A tyrosine on one strand of a DUF736 domain-containing protein is the landmark of this binding site, where two heavy-chain loops of an antibody Fv meet around its ring. Nearby, the light chain covers a stretch of strands and a charged loop. All structures and binding effects here are computed estimates, and none has been tested in the lab.

Target: MANQPIYKADIQIPADVFKEAKEAGPNDKGLYTITASFWNNDRRQNERQPNYTGQVQVKGKRDGAKGYCSMWDNSGGTPAAVGASSASSEVPF

Starting Fv: VH: EVKLVESGGGLVKPGGSLKLSCTASGITISKYEMSWVRQIPEKRLEWVASITPNDNEIYPDSVKGRFTISRDNVRNILYLQMSSLRSEDTALYYCARDDKLDYWGQGTLVTVSS VL: DIVMTQAAFSNPVTLGTSASISCRSTKSVDDPDEWNYLYWYLQKPGQSPQLLIYQITNRFSGVPDRFSSSGSGTDFTLRISRVEAEDVGVYYCAQEYRMLYTFGGGTKLEIK

Predicted structure:
């Protein structure tokens, strides 16, 4: 078995977020910064659903366009609970 | 022209279930955060569910475990499945588009009464 | 939990004069990294709510410039200059914090 990533995130970045990043311009090192923030997924019921969900935006662009993100925690694998309503979602970082 | 039309409201007894629909035209709802917001007539607005373009569902504690938001991307319909209904759930239910809630339907009335 | 507080009624105003509607939140919006947003909505009699202001001060498309909004921290004000008869209705503030929405109780604008 190949090693799998212990965390995986999917980040959806709408075209408007890319446009806003370009308009804001790069930092001193020629880099653009887009922030992704994640919170616990309170409705998680199975391993295909993400452990964490959140939003994506150009860093510091508070009223700008938004994207969406999801993250899976594969590090400890076993669901903590039986049944739909008992999922646990502690974040190691 | 963006148009949102809610349906499926009606009279239901406490403990019952009801499924609301919001039919959208002029937009593709899978590209937007979509929400359900309810209103006790002429009074409070209360947000009750959102679904994101990447299928994340968010709920307030007042309805968590009883309500489920979903959508049919082919038919462009947003749903709210309600169960274990209580008298406090009596309200006019709107669907609304985007994080700003910039377009609203006209609402569908849900009455929970013995 | 966030609580948004509005008075149920504004002071009655004469057509063509200014009105102000206040909103207070228990959660400050000043931290730019907290994903915290403030909105204003108008519900005219018999109609659905309509967006007026997003992100504290931005007017939504089609909203007349006689509507303006200000505030910071926990205190916000919607100002309507030159009030018109079509402005009658209930004004709601709302706060979105990490995708959770909380609405104020609404303030009814009254014309003398």
């Amino acid at each position: 078995m190949a090693n799998q990533p212990i965390y995986k995130a999917d980040i959806q970045i709408p075209a408007d977020v890319f446009k806003e990043a370009k308009e804001a311009g790069p930092n001193d090192k020629g880099l653009y910064t887009i922030t992704a923030s994640f919170w616990n997924n309170d409705r998680r019921q199975n391993e295909r659903q993400p452990n964490y969900t959140g939003q994506v935006q150009v860093k510091g662009k508070r009223d700008g366009a938004k994207g969406y993100c999801s993250m899976w925690d594969n590090s400890g694998g076993t669901p903590a609970a039986v049944g739909a309503s008992s999922a646990s979602s502690e974040v190691p970082f | 022209e963006v148009k949102l039309v809610e349906s499926g409201g009606g009279l239901v007894k406490p403990g019952g279930s009801l499924k609301l629909s919001c039919t959208a035209s002029g937009i593709t709802i899978s590209k937007y955060e979509m929400s359900w917001v309810r209103q006790i007539p002429e009074k409070r607005l209360e947000w009750v569910a959102s679904i994101t373009p990447n299928d994340n569902e968010i709920y307030p504690d007042s309805v968590k475990g009883r309500f489920t938001i979903s959508r049919d991307n082919v038919r462009n319909i947003l749903y709210l499945q309600m169960s274990s209904l209580r008298s406090e759930d009596t309200a006019l239910y709107y669907c609304a588009r985007d994080d700003k809630l910039d377009y609203w339907g006209q609402g569908t009335l849900v009455t929970v009464s013995s | 939990d966030i609580v948004m507080t509005q008075a149920a009624f504004s002071n009655p105003v004469t057509l063509g004069t200014s009105a102000s509607i206040s909103c207070r939140s228990t959660k400050s919006v000043d931290d730019p990294d907290e994903w915290n947003y403030l909105y204003w909505y108008l519900q005219k009699p018999g109609q659905s709510p309509q967006l007026l202001i997003y992100q504290i001060t931005n007017r939504f498309s089609g909203v007349p410039d006689r509507f303006s909004s200000s505030g910071s921290g926990t205190d916000f004000t919607l100002r309507i200059s030159r009030v018109e008869a079509e402005d009658v209705g209930v004004y709601y503030c709302a706060q979105e914090y990490r995708m959770l929405y909380t609405f104020g109780g609404g303030t009814k604008l009254e014309i003398k």

Antibody residues carry H: or L: for the heavy or light chain and are numbered sequentially along each. Unprefixed residues, like that tyrosine, Y68, belong to the target. Each candidate is built from and compared with the current lead, initially the starting Fv.

Q: H:P53 rests against Y68, and H:N54 hydrogen-bonds to S70. What happens with H:P53→F and H:N54→M?

A: The modelled interaction gets much weaker. No reliable pose emerges, so new contacts cannot be read. Losing both a rigid proline and a polar amide may unsettle this loop, CDR-H2.

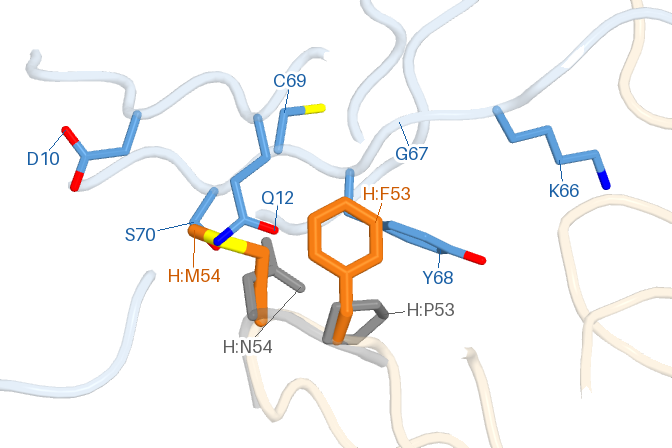
H:P53→F and H:N54→M overlaid on the earlier pose near Q12, Y68 and S70, with old side chains gray, new ones orange and target residues blue. In every panel, a dashed line is a polar contact in that particular model; only those that persist from model to model count as bonds in the text.

Q: What if H:P53→F, beside Y68, comes with L:V29→I, where the backbone hydrogen-bonds to R62?

A: This candidate underperforms badly in silico, and its placement is uncertain. Suspicion falls on the shared phenylalanine, although neither candidate tests it alone.

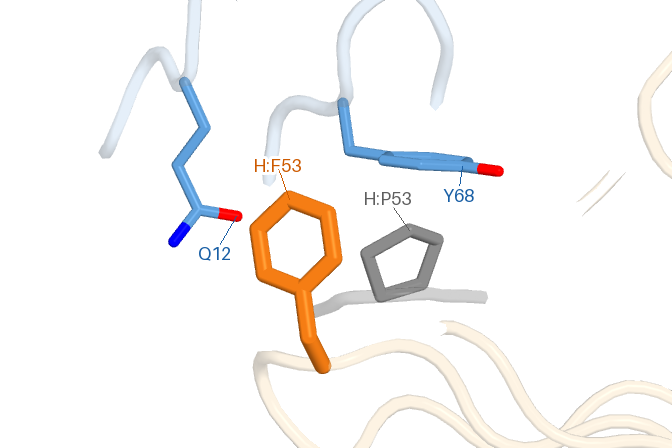
H:P53→F beside Q12 and Y68.

Q: H:Y59 leans on R43, while L:Q55 touches R62 and D63. How do H:Y59→D and L:Q55→E fare?

A: The modelled interaction is essentially unchanged, and the current lead stays. Both acids keep those contacts and add salt bridges, H:D59 to R43 and L:E55 to R62. The cost of pulling charges out of water may cancel their attraction.

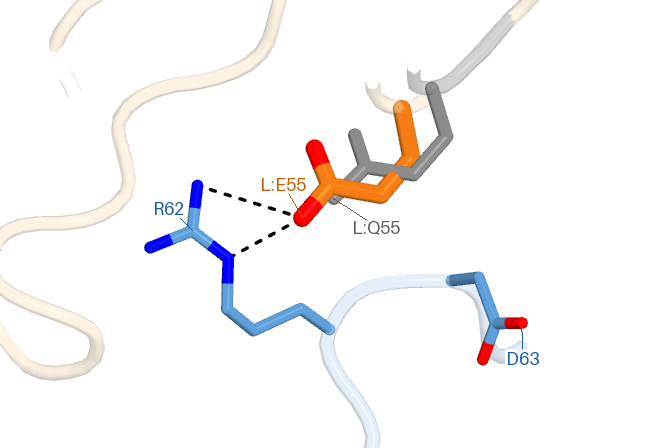
L:Q55→E beside R62 and D63.

Q: H:N54 bonds to S70, and L:P32 only grazes R62. What comes of H:N54→Y with L:P32→D?

A: A far weaker modelled interaction results, with no dependable pose. A bulky ring may fit poorly near S70, or the light-chain loop may need its proline.

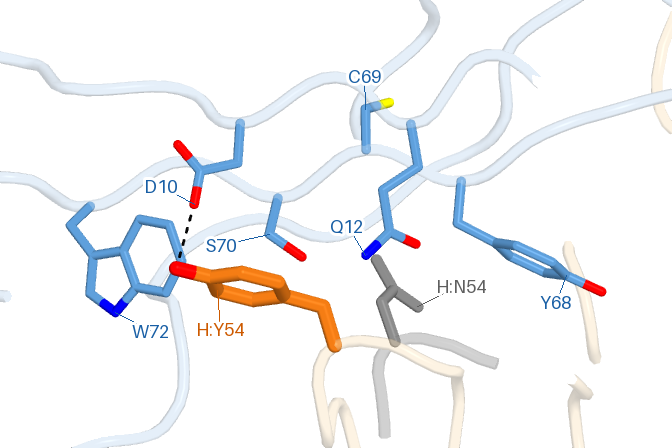
H:N54→Y near Y68, S70 and W72.

Q: H:E33 hydrogen-bonds to Y68, and H:Y59 lies against R43. What about H:E33→Y and H:Y59→F?

A: In silico, the pair underperforms by a wide margin. No trustworthy structure shows why, but swapping the glutamate for a ring plausibly crowds Y68 and costs it a hydrogen bond.

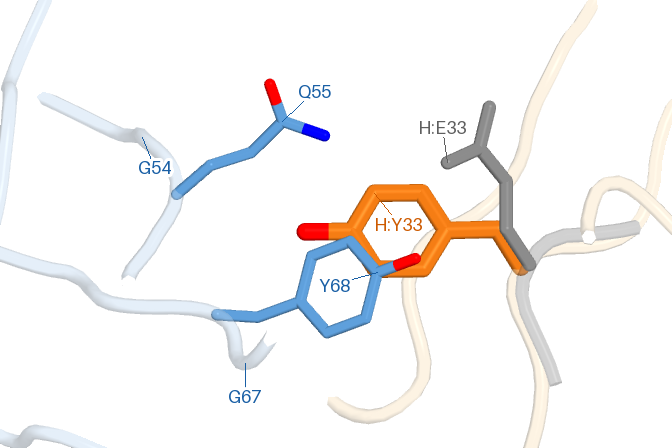
H:E33→Y overlaid on the earlier pose near the target's Q55 and Y68.

Q: H:N54→G and L:R98→G remove side chains that meet S70 and W39, respectively. How does the model respond?

A: The predicted interaction weakens sharply, leaving the binding arrangement unresolved. Lost contacts and floppier loops could both contribute.

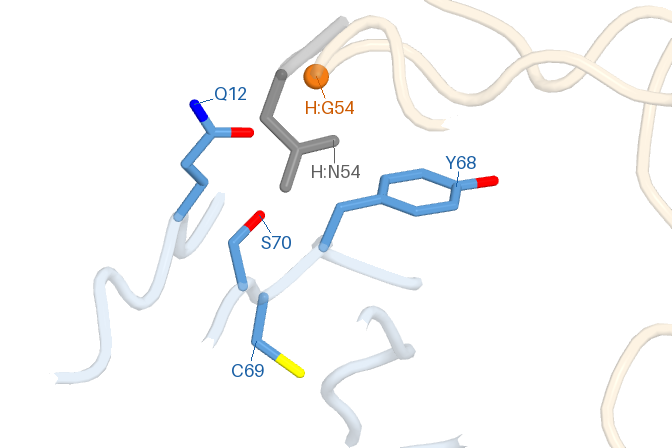
H:N54→G near Y68, C69 and S70.

Q: H:N54 bonds to S70, while L:W35 bonds to S37 and covers W39 and Q55 through Q57. What do H:N54→Q and L:W35→F do?

A: The modelled interaction gets stronger, making this the current lead. H:Q54 keeps the S70 bond, adds hydrogen bonds to the D10 and C69 backbones, and nestles against Q12, Y68 and C69. L:F35 preserves the packing but loses the S37 bond. Glutamine's extra reach is the likelier source of the gain, though neither substitution is isolated.

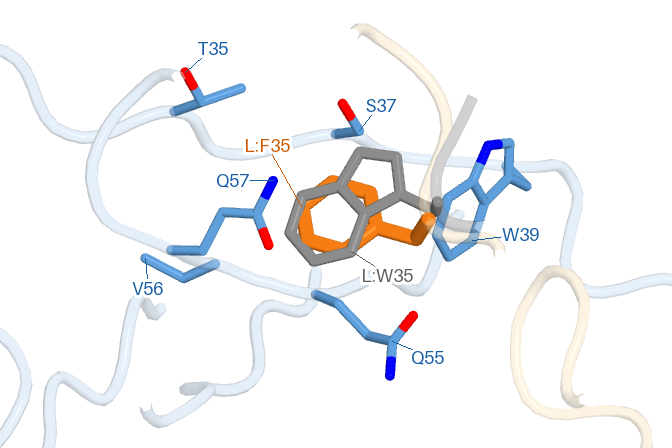
L:W35→F against the target's S37, W39 and Q55.

Q: H:Y59 contacts R43, and L:E96 now hydrogen-bonds to the target's Q55 besides forming a salt bridge with K66. What follows from H:Y59→G and L:E96→Y?

A: This candidate outperforms in silico, and both substitutions carry forward. The backbones of H:G59 and H:P60 hydrogen-bond to R43, suggesting that removing the ring allows a closer approach. L:Y96 gives up the salt bridge but both bonds to and presses against Q55. Together, these gains apparently outweigh bringing H:D61 near the similarly negative D42.

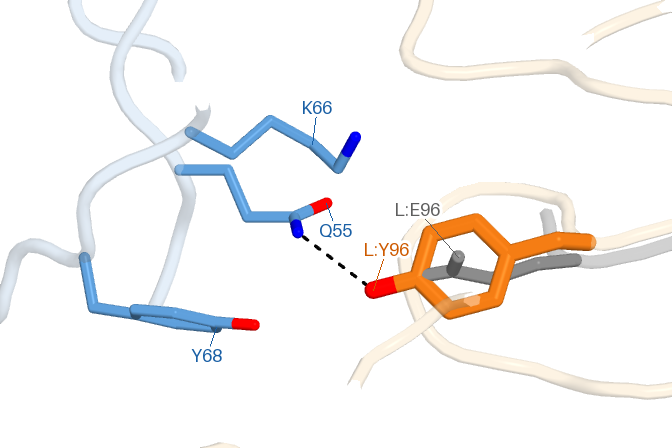
L:E96→Y among the target's Q55, K66 and Y68.

Q: L:F35 covers the patch around W39 and reaches K66, while L:Q55 touches D63 and bonds to the G64 backbone. Where do L:F35→W and L:Q55→P take the design?

A: To a stronger modelled interaction and a new current lead. Tryptophan, whose ring has a hydrogen-bond donor, regains the S37 bond and picks up T35 while leaving K66. L:P55 sits against R62 and D63 and may stiffen its loop. Either could compensate for losing the G64 bond and one from L:Y37 to the R62 backbone.

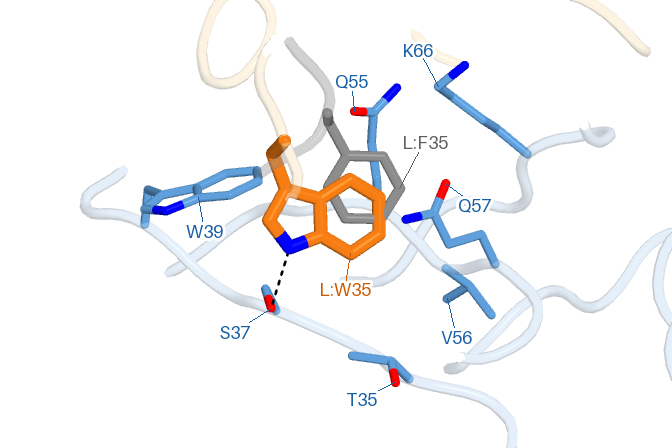
L:F35→W near T35, S37 and W39.

Q: H:Q54 bonds to D10, C69 and S70, and the H:G59 backbone bonds to R43. What if H:Q54→N and H:G59→Y restore the starting residues?

A: The modelled interaction gets weaker. H:N54 retains only an S70 bond, and H:Y59 trades the backbone bond for packing against R43. Neighboring contacts with P50 and R43 also disappear, consistent with the loop fitting less closely.

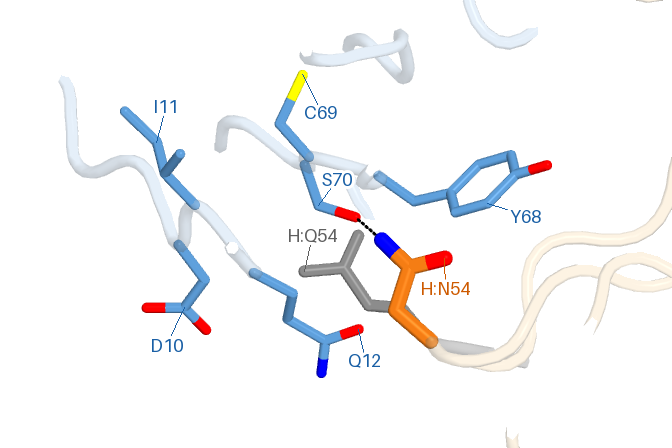
H:Q54→N near D10, Q12, C69 and S70.

Q: H:P53 touches Y68, and L:Y96 holds the target's Q55. How do H:P53→E and L:Y96→R compare?

A: They underperform heavily in silico. H:E53 still meets Y68, but L:R96 scarcely brushes Q55. Losing tyrosine's packing and hydrogen bond probably hurts, as may losing proline's rigidity.

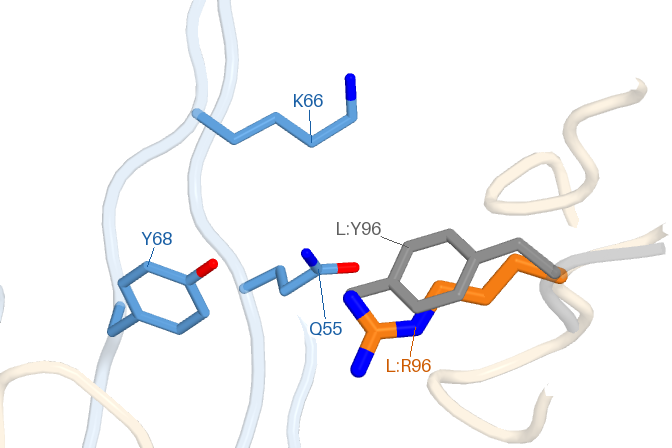
L:Y96→R near the target's Q55, K66 and Y68.

Q: H:G59 bonds to R43 through its backbone, while L:Y39 makes only glancing contact with K66. What is the effect of H:G59→R and L:Y39→D?

A: The modelled interaction becomes much weaker. H:R59 puts a positive charge against R43, the backbone bonds to that residue vanish, and L:D39 finds no lasting partner. Repulsion and crowding at R43 are a plausible explanation.

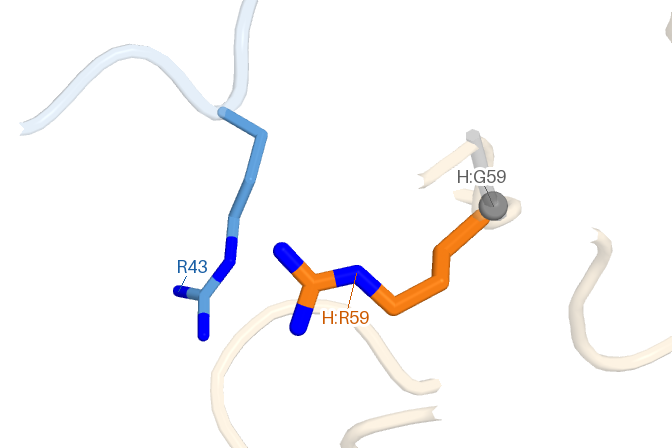
H:G59→R beside R43.

Q: H:E33 and H:P53 both lie against Y68, the glutamate also hydrogen-bonding to it. What do H:E33→I and H:P53→E bring?

A: The candidate greatly underperforms in silico. Both new residues touch Y68, but the H:E33 bond is gone, H:Q54 loses contact with the ring, and L:Y96 redirects its hydrogen bond from Q55 to Y68. The precise arrangement around Y68 seems to matter more than simply touching it.

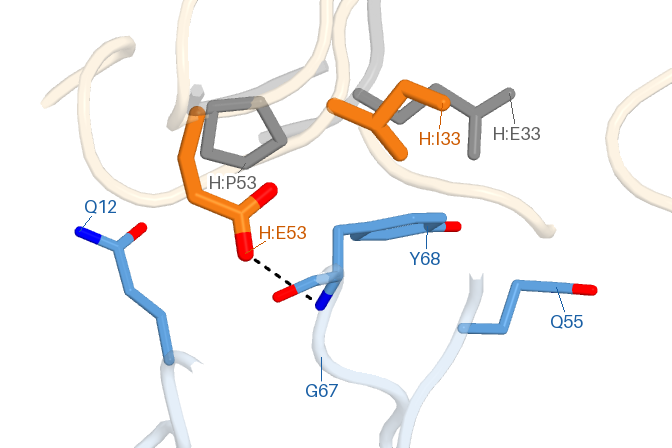
H:E33→I and H:P53→E around Y68, with Q12 and Q55 of the target.

Q: H:Q54 bonds to D10, C69 and S70, and L:W35 spans T35, S37, W39 and Q55 through Q57. What changes with H:Q54→R and L:W35→L?

A: The computed interaction is far weaker. H:R54 gains a salt bridge with D10 and keeps an S70 bond, but forfeits the backbone bonds. L:L35 reaches only W39 and Q55. A new charge pair apparently cannot repay those combined losses.

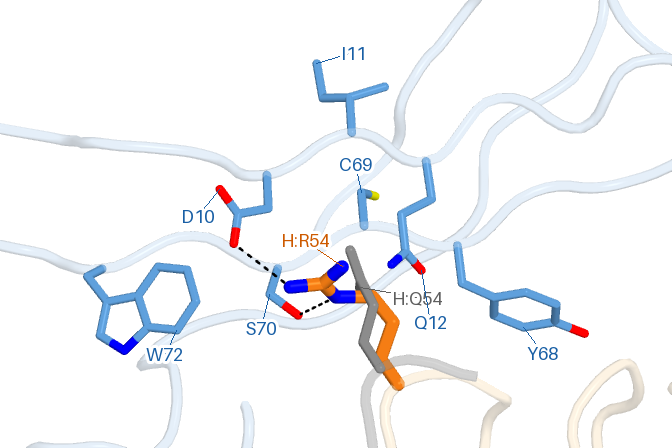
H:Q54→R near D10, Q12, Y68 and S70.

Q: L:Y54 skims D63, while L:M99 tucks against the target's W39, G54, Q55 and Y68. How do L:Y54→F and L:M99→R perform?

A: They underperform the current lead in silico. L:F54 has no consistent target contact. L:R99 hydrogen-bonds to T53 but leaves G54 and Y68, and L:Y96 loses its packing against Q55. This aromatic-lined spot may suit a nonpolar side chain better than a charged one.

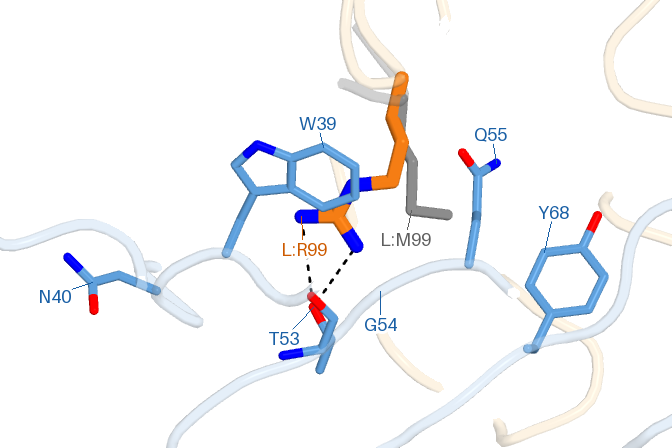
L:M99→R near W39, T53 and Y68.

The best design overall is the ninth candidate, which far outperforms the starting Fv in silico. It carries H:N54→Q, H:Y59→G, L:Q55→P and L:E96→Y, with L:W35 restored.

Final Fv: VH: EVKLVESGGGLVKPGGSLKLSCTASGITISKYEMSWVRQIPEKRLEWVASITPQDNEIGPDSVKGRFTISRDNVRNILYLQMSSLRSEDTALYYCARDDKLDYWGQGTLVTVSS VL: DIVMTQAAFSNPVTLGTSASISCRSTKSVDDPDEWNYLYWYLQKPGQSPQLLIYPITNRFSGVPDRFSSSGSGTDFTLRISRVEAEDVGVYYCAQYYRMLYTFGGGTKLEIK

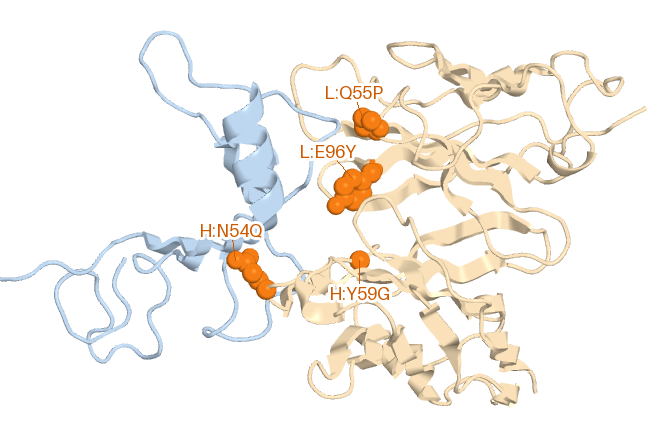
The final complex, with the target pale blue, the antibody pale orange and side chains that differ from the start as orange spheres.

What does this target want from a binder? Since substitutions come in pairs, individual preferences remain inferences. On the heavy chain, the predictions favor surrounding Y68 with a hydrogen-bond acceptor at H:E33 and compact packing from H:T52 and H:P53. They also favor an amide long enough to reach the target's backbone at H:Q54, and room for R43 to meet the antibody's backbone at H:G59.

On the light chain, they favor a broad, hydrogen-bonding ring at L:W35, tyrosine at L:Y96 against Q55, and a flexible nonpolar side chain at L:M99 between W39 and Y68. L:Y37 and L:P55 line the R62 loop, while H:D99 pairs with K66.

The predictions argue against replacing H:P53 or H:E33, shrinking L:W35 to leucine, or placing arginine beside R43. Extra salt bridges bring no clear predicted gain in these candidates, which fare best with close packing and well-placed hydrogen bonds.